The target is the DNA repair protein RecO from an unclassified Neorhizobium.

Target sequence: LDEHLGEFKLEPIRLRAAKLMERATAVYGVQAMGALLRLLPERDPHPHLFEALDIILDAFDDPSDAGELFVRFELAVLNDLGFGLDLTECAATGGRENLVYVSPKTGRAVSREAGMPYADRMLALPGFLSEGAASAADRDSMAEAFRLTGYFLHRHVYEPRGLTENAARDGFVQAALKALSKDTERQTG

Starting nanobody, numbered sequentially along the chain: QVQLVETGGGSVQAGDSLTLSCAASERISDIYAVGWYRQVPGKEREPVAALIVSRGRTNYADSVEGRFTISRDNAKNTMYLRMSSLKPEDTAVYYCAALYITANHPIFLYWGQGTQVTVSS

In silico complex, binder last:
């Protein structure tokens, strides 16, 4: 975002963030999402991303939910920039079952059977991204998701522009994964 | 496109209860989160309640916590806001919103048209 537009669009975010400033995920998340929004071309409208950000901020009150929303925000940014992933069908077979890999070359999902000979060259496809909202993320699947979106952001967005990745994202990732470890311990006892 | 239609608004007295409904026009299998917002004329829209469906978690504005309950009935494809102990300051137009997520288009936010709630002293 340019300075004037970014300040105007971020004012409600700053008011909500003041209430949430004691959570590392909220602080890092707002910074990381702001950095991504600054990469969007000003001439292309992105109303769905700005509107979605309002809802995402409401969810940042719980760090466990923040991770999933942040990953989906990153996927939306990739999509708006023309680098959307195709996670619904196996690139090799057309099947919709057992999708467990993503090709780093094509950004397309691959089934276990088709991808197993190349598993060491594939990114993991976490289950919550392929099965919809009914599948909740755990720490391991969230870590897989951050690696997936991070890879494509680096390759398609940061590297070609000669930019370095935002350190706030690393902070967010660490805070979100730590929070998911704590939630698992509390539920299991 | 998904259409959301709010119903259940109206005029009530302070201390009364009221339940708002938000019906979706199509089946929403990938709703990630549902929310209720409200707007008083001349002010910005403010959040009231949110439900993260995948985790069953709710979040409420401080001003309504303990008095309002958000919920969803998957069989009826309907979202609800149960409002109790209503106060005159709860007077506003209430909007439902749904954050719809698919694997290939990860974020769509849909809004209803709004329903008026008026609480008299």
């Amino acid at each position: 975002l340019d300075e004037h537009l970014g300040e105007f669009k971020l004012e409600p975010i700053r008011l909500r963030a003041a209430k949430l400033m004691e959570r590392a995920t909220a602080v890092y998340g707002v910074q990381a999402m702001g950095a991504l929004l600054r990469l969007l071309p000003e001439r292309d409208p992105h109303p769905h991303l700005f509107e979605a950000l309002d809802i995402i901020l409401d969810a940042f009150d719980d760090p466990s939910d923040a991770g999933e929303l942040f990953v989906r925000f990153e996927l939306a940014v990739l999509n708006d920039l023309g680098f959307g992933l195709d996670l619904t069908e196996c690139a090799a077979t057309g099947g919709r079952e057992n999708l467990v890999y993503v090709s780093p070359k094509t950004g397309r999902a691959v089934s276990r059977e088709a991808g197993m000979p190349y598993a060491d060259r594939m990114l993991a496809l976490p289950g919550f991204l392929s099965e919809g909202a009914a599948s909740a993320a755990d720490r391991d699947s969230m870590a897989e998701a951050f690696r997936l979106t991070g890879y494509f952001l680096h390759r398609h967005v940061y590297e070609p522009r000669g930019l370095t990745e935002n350190a706030a994202r690393d902070g967010f990732v660490q805070a979100a994964l730590k929070a998911l470890s704590k939630d698992t311990e509390r539920q299991t006892g | 496109q998904v259409q959301l239609v709010e119903t259940g608004g109206g005029s009530v007295q302070a201390g009364d209860s009221l339940t708002l409904s938000c019906a979706a026009s199509e089946r929403i299998s990938d709703i990630y989160a549902v929310g209720w917002y409200r707007q008083v004329p001349g002010k910005e829209r403010e959040p009231v309640a949110a439900l993260i469906v995948s985790r069953g978690r709710t979040n409420y504005a401080d001003s309504v916590e303990g008095r309002f309950t958000i919920s969803r009935d998957n069989a009826k494809n309907t979202m609800y806001l149960r409002m109790s102990s209503l106060k005159p300051e709860d007077t506003a137009v209430y909007y439902c919103a749904a954050l719809y997520i698919t694997a290939n288009h990860p974020i769509f936010l849909y809004w209803g048209q709004g329903t008026q709630v008026t609480v008299s002293s």

Every structure and binding effect here is a computer prediction, not a measurement.

## Variant 1: position 55

Problem: The starting nanobody has no reliable placement on RecO, so its contacts are unknown. What does tryptophan in place of Arg55, in its CDR2 loop, do?

Solution: It is predicted to weaken binding. The placement remains uncertain, so no contacts explain why. The starting design stays.

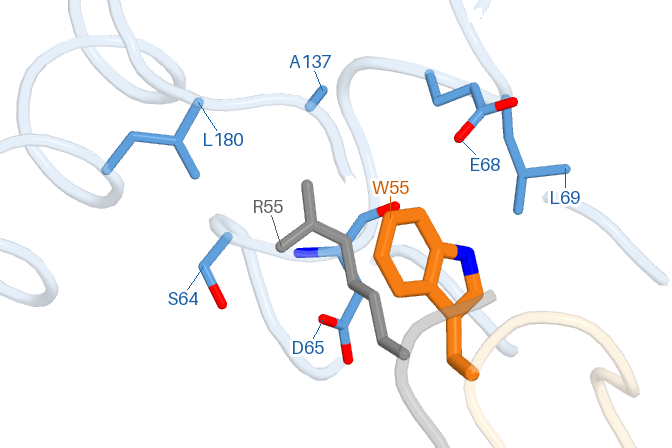
Tryptophan in place of Arg55 near target Asp65 and Glu68, with the old side chain gray, the new one orange and target residues blue. Each close-up shows one of several predicted models, with close polar atoms joined by dashes; the description keeps to bonds found in a majority of the models.

## Variant 2: positions 52 and 55

Problem: Again with no known contacts to go on, what follows from phenylalanine in place of Ile52 and serine in place of Arg55, both in CDR2?

Solution: This variant is expected to be a much stronger binder and becomes the best design so far. It takes a definite position, with Phe52 against target Asp58 and Ala59 and Ser55 hydrogen-bonded to target Asp65. A broad ring and a small hydroxyl group may suit this helical surface, though their contributions cannot be separated.

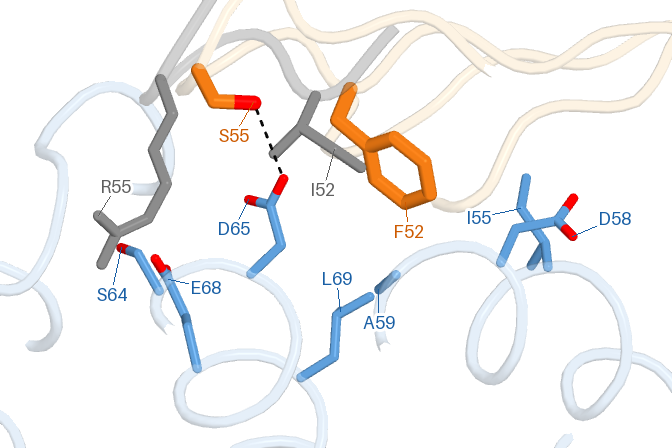
Phenylalanine in place of Ile52 and serine in place of Arg55, with target Asp58, Ala59 and Asp65.

## Variant 3: position 57

Problem: Arg57 in CDR2 forms a salt bridge with target Asp65, hydrogen-bonds to the backbone of Asp58 and Ala59, and rests on Ala59 and Asp62. How does aspartate in place of Arg57 fare?

Solution: It is predicted to weaken binding greatly, and Arg57 stays. The nanobody no longer docks reliably. Aspartate probably both forfeits the arginine's bonds and repels this acidic patch.

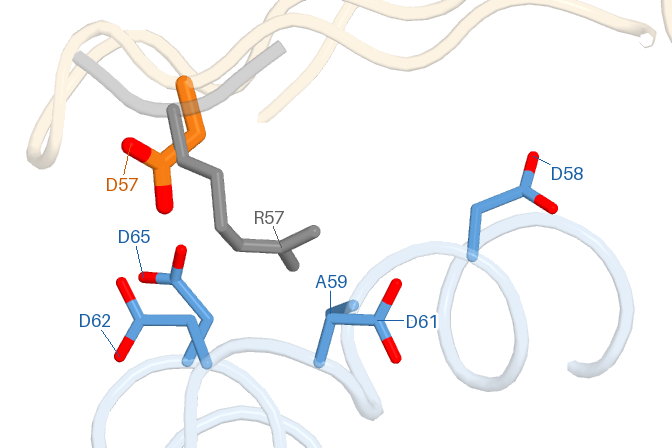
Aspartate in place of Arg57, with target Asp58, Asp62 and Asp65.

## Variant 4: positions 52 and 54

Problem: In CDR2, Phe52 lies on target Asp58 and Ala59, while Ser54 only grazes target Ala134. What about leucine in place of Phe52 with aspartate in place of Ser54?

Solution: The pair is expected to hurt badly and is dropped. No dependable complex emerges. Losing the ring, adding negative charge near an acidic surface, or both could be responsible.

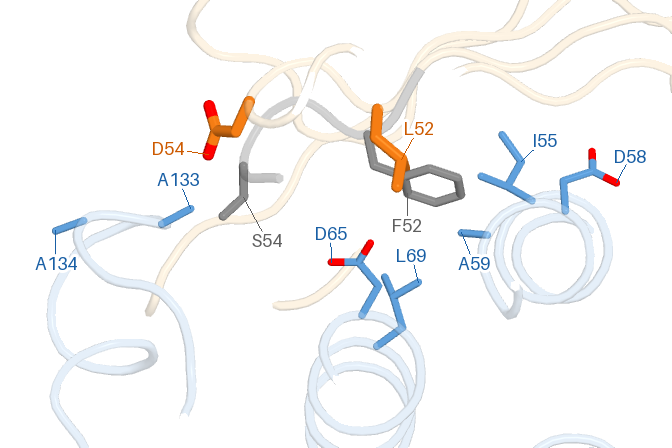
Leucine in place of Phe52 and aspartate in place of Ser54, with target Asp58, Ala59 and Ala134.

## Variant 5: positions 29 and 107

Problem: Ser29 in CDR1 makes no lasting contact, and Ile107 in CDR3 touches target Leu49, Arg72 and Phe73. What comes of aspartate in place of Ser29 and leucine in place of Ile107?

Solution: Together they are expected to help, and both are kept. Asp29 stays off the target, and Leu107 retains only Phe73. Elsewhere, binder Tyr32 gains packing on target Asp65, and binder Arg57 forms a salt bridge with target Asp61. The benefit may come from these adjustments, since the mutated residues' own contacts do not explain it.

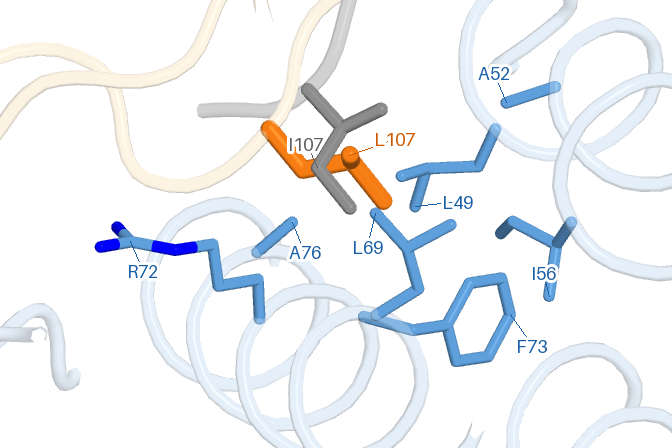
Leucine in place of Ile107, with target Leu49, Arg72 and Phe73.

## Variant 6: positions 29 and 99

Problem: Asp29 has no steady partner, while Leu99 in CDR3 sits against target Ile55 and Leu69. What happens with serine in place of Asp29 and phenylalanine in place of Leu99?

Solution: A far weaker binder is expected, so neither mutation is kept. The docking becomes uncertain. Because an earlier design docks with Ser29, suspicion falls on Phe99, whose ring may not fit this hydrophobic spot.

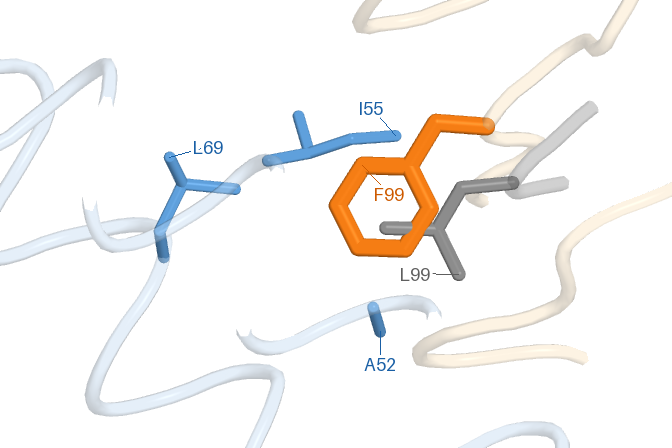
Phenylalanine in place of Leu99, with target Ala52, Ile55 and Leu69.

## Variant 7: positions 32 and 108

Problem: Tyr32 in CDR1 hydrogen-bonds to target Asp65 and lies against Asp65, Glu68 and Leu69. Phe108 in CDR3 just brushes target His48. What is the effect of glutamate in place of Tyr32 and tryptophan in place of Phe108?

Solution: The combination is predicted to weaken binding and is set aside. Trp108 leans on target His48. Glu32 forms a salt bridge with target Arg72 but also sits near the like charge of Glu68. That repulsion and the lost tyrosine contacts may outweigh the gains, although Trp108 could share the blame.

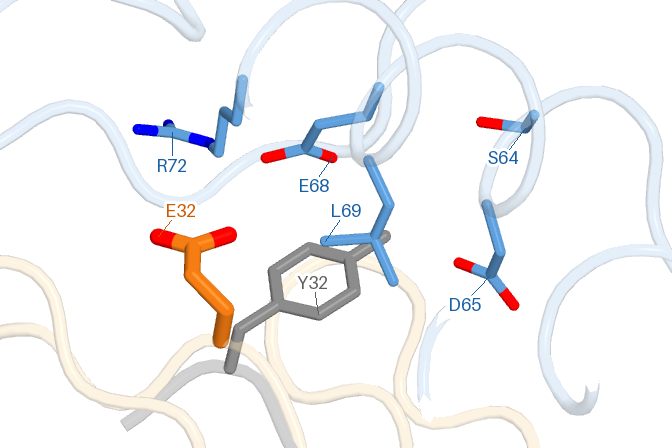
Glutamate in place of Tyr32, with target Asp65, Glu68 and Arg72.

## Variant 8: position 109

Problem: Leu109 in CDR3 rests on target Glu51 and Ala52. What does methionine in place of Leu109 do?

Solution: It is predicted to strengthen binding, giving a new best design so far. Met109 keeps those contacts and also reaches target Ile55, probably because its chain is longer and more flexible. Nearby, binder Leu107 gains contact with target Ile56.

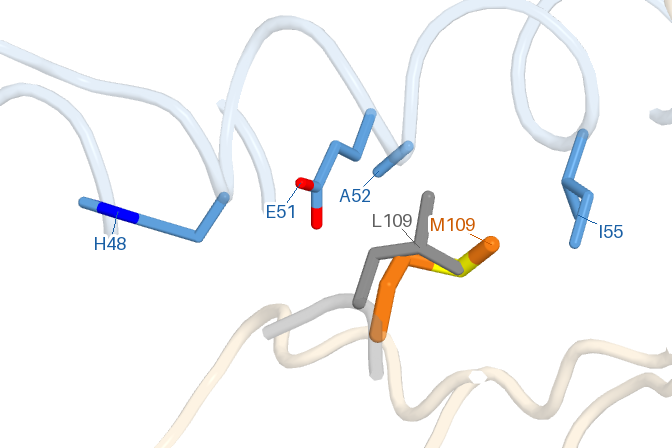
Methionine in place of Leu109, with target Glu51, Ala52 and Ile55.

## Variant 9: positions 99 and 101

Problem: In CDR3, Leu99 touches target Ile55 and Leu69, and Ile101 touches target Arg72. How does the nanobody fare with alanine in place of Leu99 and leucine in place of Ile101?

Solution: These mutations are expected to hurt severely and are discarded. The nanobody loses its well-defined position. Alanine may leave a hydrophobic gap, though the changed branching at position 101 could also matter.

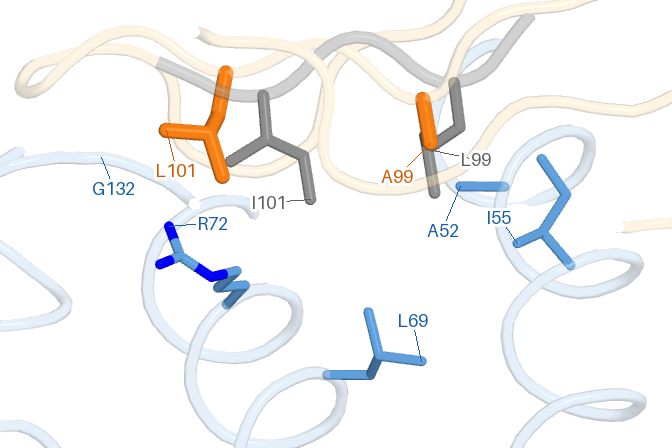
Alanine in place of Leu99 and leucine in place of Ile101, with target Ile55, Leu69 and Arg72.

## Variant 10: positions 52 and 101

Problem: Phe52 now covers target Ile55, Asp58 and Ala59, and Ile101 still meets target Arg72. What follows from tyrosine in place of Phe52 and valine in place of Ile101?

Solution: Predicted binding is essentially unchanged, and the best design so far stands. Tyr52 keeps the ring's contacts, adds target Asp65 and hydrogen-bonds to the backbone of Ile55 and Ala59. Val101 touches target Arg72 and Ala133. The new hydrogen bonds may only repay the cost of removing water from the hydroxyl, or the mutations may offset each other.

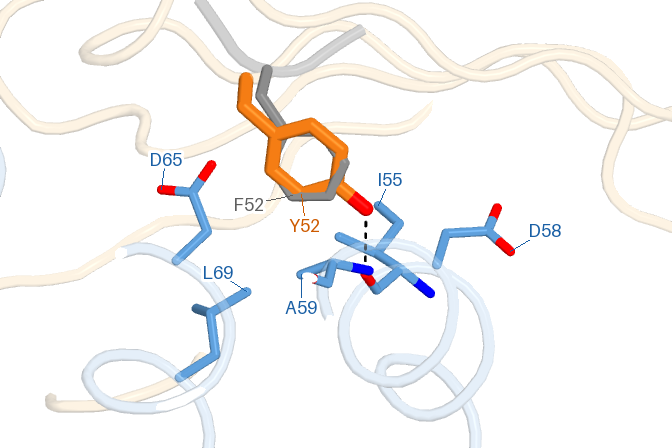
Tyrosine in place of Phe52, with target Ile55, Ala59 and Asp65.

## Variant 11: position 52

Problem: With Phe52 lying across target Ile55, Asp58 and Ala59, what does serine in place of Phe52 do alone?

Solution: This variant is expected to be a much weaker binder, so Phe52 remains. No trustworthy placement survives. Serine is probably too small and polar to cover the same surface, which suggests that the ring anchors CDR2.

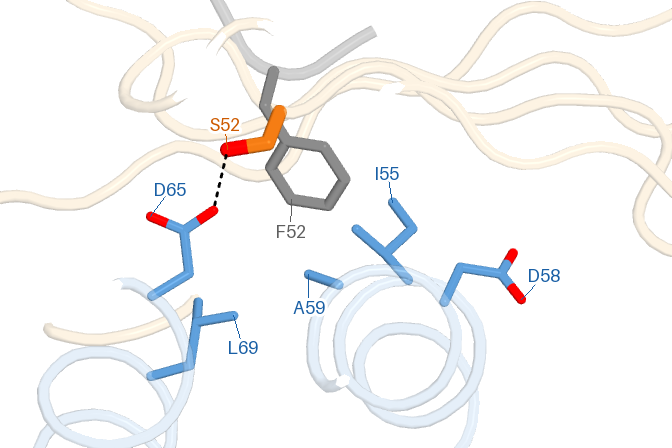
Serine in place of Phe52, with target Ile55, Asp58 and Ala59.

## Variant 12: positions 30 and 109

Problem: Asp30 in CDR1 has no consistent contact, while Met109 touches target Glu51, Ala52 and Ile55. What about serine in place of Asp30 and leucine in place of Met109?

Solution: The pair is expected to hurt and is not carried forward. Ser30 also stays clear of the target, and Leu109 keeps Glu51 and Ala52 but loses Ile55. This mirrors variant 8, so the shorter reach of leucine is the likely cause.

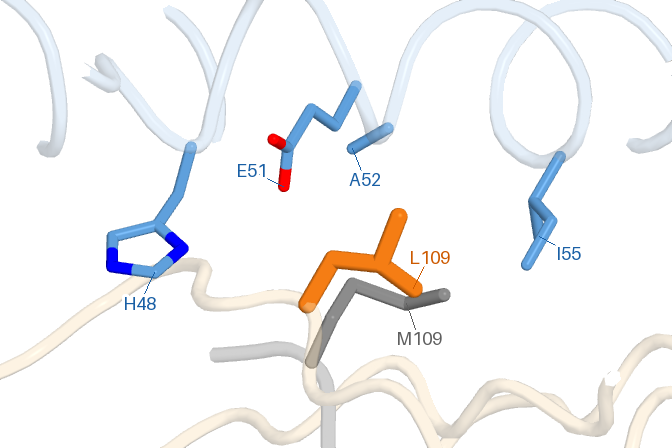
Leucine in place of Met109, with target Glu51, Ala52 and Ile55.

## Variant 13: position 32

Problem: Tyr32 hydrogen-bonds to target Asp65 and contacts Asp65, Glu68 and Leu69. What is the effect of arginine in place of Tyr32?

Solution: A stronger binder is expected, and this becomes the best design so far. Arg32 forms a salt bridge with target Glu68 and lies along Arg72 despite their like charges. In CDR2, Phe52 gains target Leu69, Ser54 hydrogen-bonds to target Ser64, and the Ser55 backbone bonds to target Asp65. Glutamate here also meets both an opposite and a like charge, so the acidic surroundings may be what favors arginine.

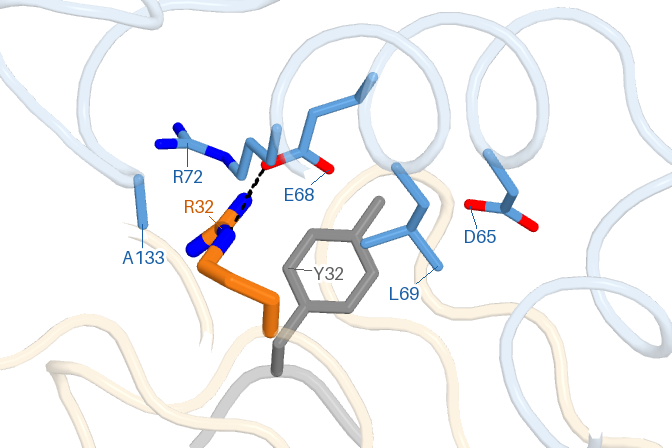
Arginine in place of Tyr32, with target Asp65, Glu68 and Arg72.

## Variant 14: positions 52 and 108

Problem: Phe52 now spans target Ile55, Asp58, Ala59, Asp65 and Leu69, and Phe108 rests on target His48. What comes of threonine in place of Phe52 and tyrosine in place of Phe108?

Solution: They are predicted to weaken binding sharply and are dropped. Tyr108 still meets target His48, but Thr52 holds only Ala59, and CDR2 loses hydrogen bonds to target Ala59, Ser64 and Asp65. Given the result with serine, the missing ring is the likelier cause.

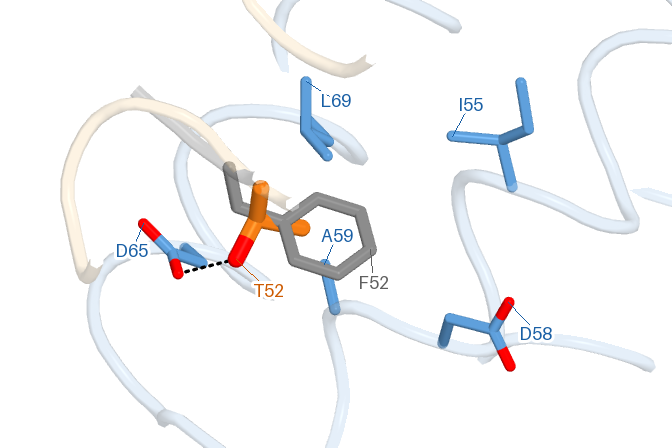
Threonine in place of Phe52, with target Ile55, Ala59 and Leu69.

## Variant 15: positions 52 and 101

Problem: Phe52 covers the same patch, and Ile101 lies against target Arg72. What happens with arginine in place of Phe52 and leucine in place of Ile101?

Solution: The variant is expected to be a far weaker binder and is not kept. Leu101 still touches target Arg72. Arg52 forms salt bridges with target Asp61 and Asp65 but loses Ile55, Asp58 and Leu69, and the nanobody shifts, breaking CDR2 hydrogen bonds. Charge pairing seems a poor substitute for the ring's packing, though Leu101 may contribute.

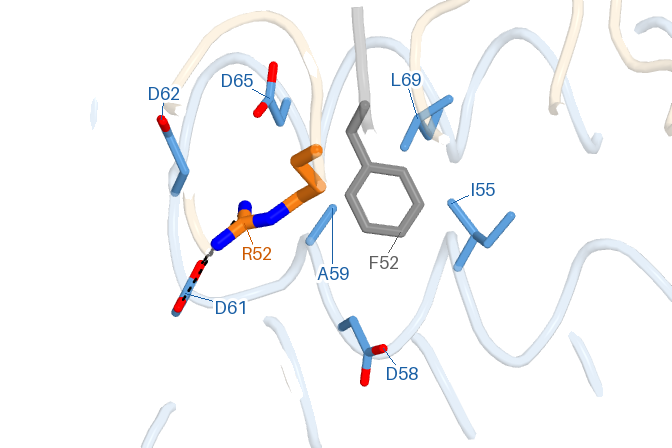
Arginine in place of Phe52, with target Ile55, Asp61, Asp65 and Leu69.

## What RecO wants from a binder

The best design overall is variant 13, which carries Asp29, Arg32, Phe52, Ser55, Leu107 and Met109. It is expected to be a far stronger binder than the starting nanobody.

Final sequence: QVQLVETGGGSVQAGDSLTLSCAASERIDDIRAVGWYRQVPGKEREPVAALFVSSGRTNYADSVEGRFTISRDNAKNTMYLRMSSLKPEDTAVYYCAALYITANHPLFMYWGQGTQVTVSS

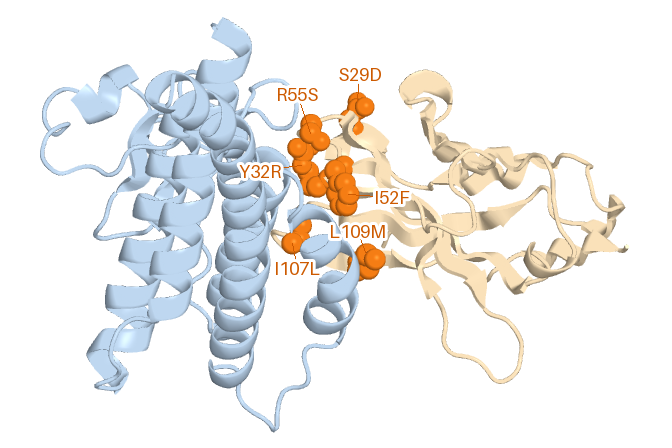
The final complex, with the target pale blue, the binder pale orange and side chains that differ from the start as orange spheres.

The predictions favor well-fitted hydrophobic side chains on the target's helices. Binder position 52 needs an aromatic ring over target Ile55, Ala59 and Leu69. In CDR3, the preferred residues are leucine at 99 against target Ile56, leucine at 107 against Arg72 and Phe73, and methionine at 109 reaching Ile55. Binder His105 and Trp111, never varied, add hydrogen bonds to target His48 and Asp80 and to Glu51, respectively.

Along the acidic stretch, the predictions favor arginines at binder positions 32 and 57, paired with target Glu68 and Asp65, and serines at 54 and 55, hydrogen-bonded to target Ser64 and Asp65.

They argue against removing the ring at 52 or putting a negative charge at 57. Less certainly, since those mutations come in pairs, they also disfavor acidic residues at 32 or 54 and a much larger or smaller side chain at 99.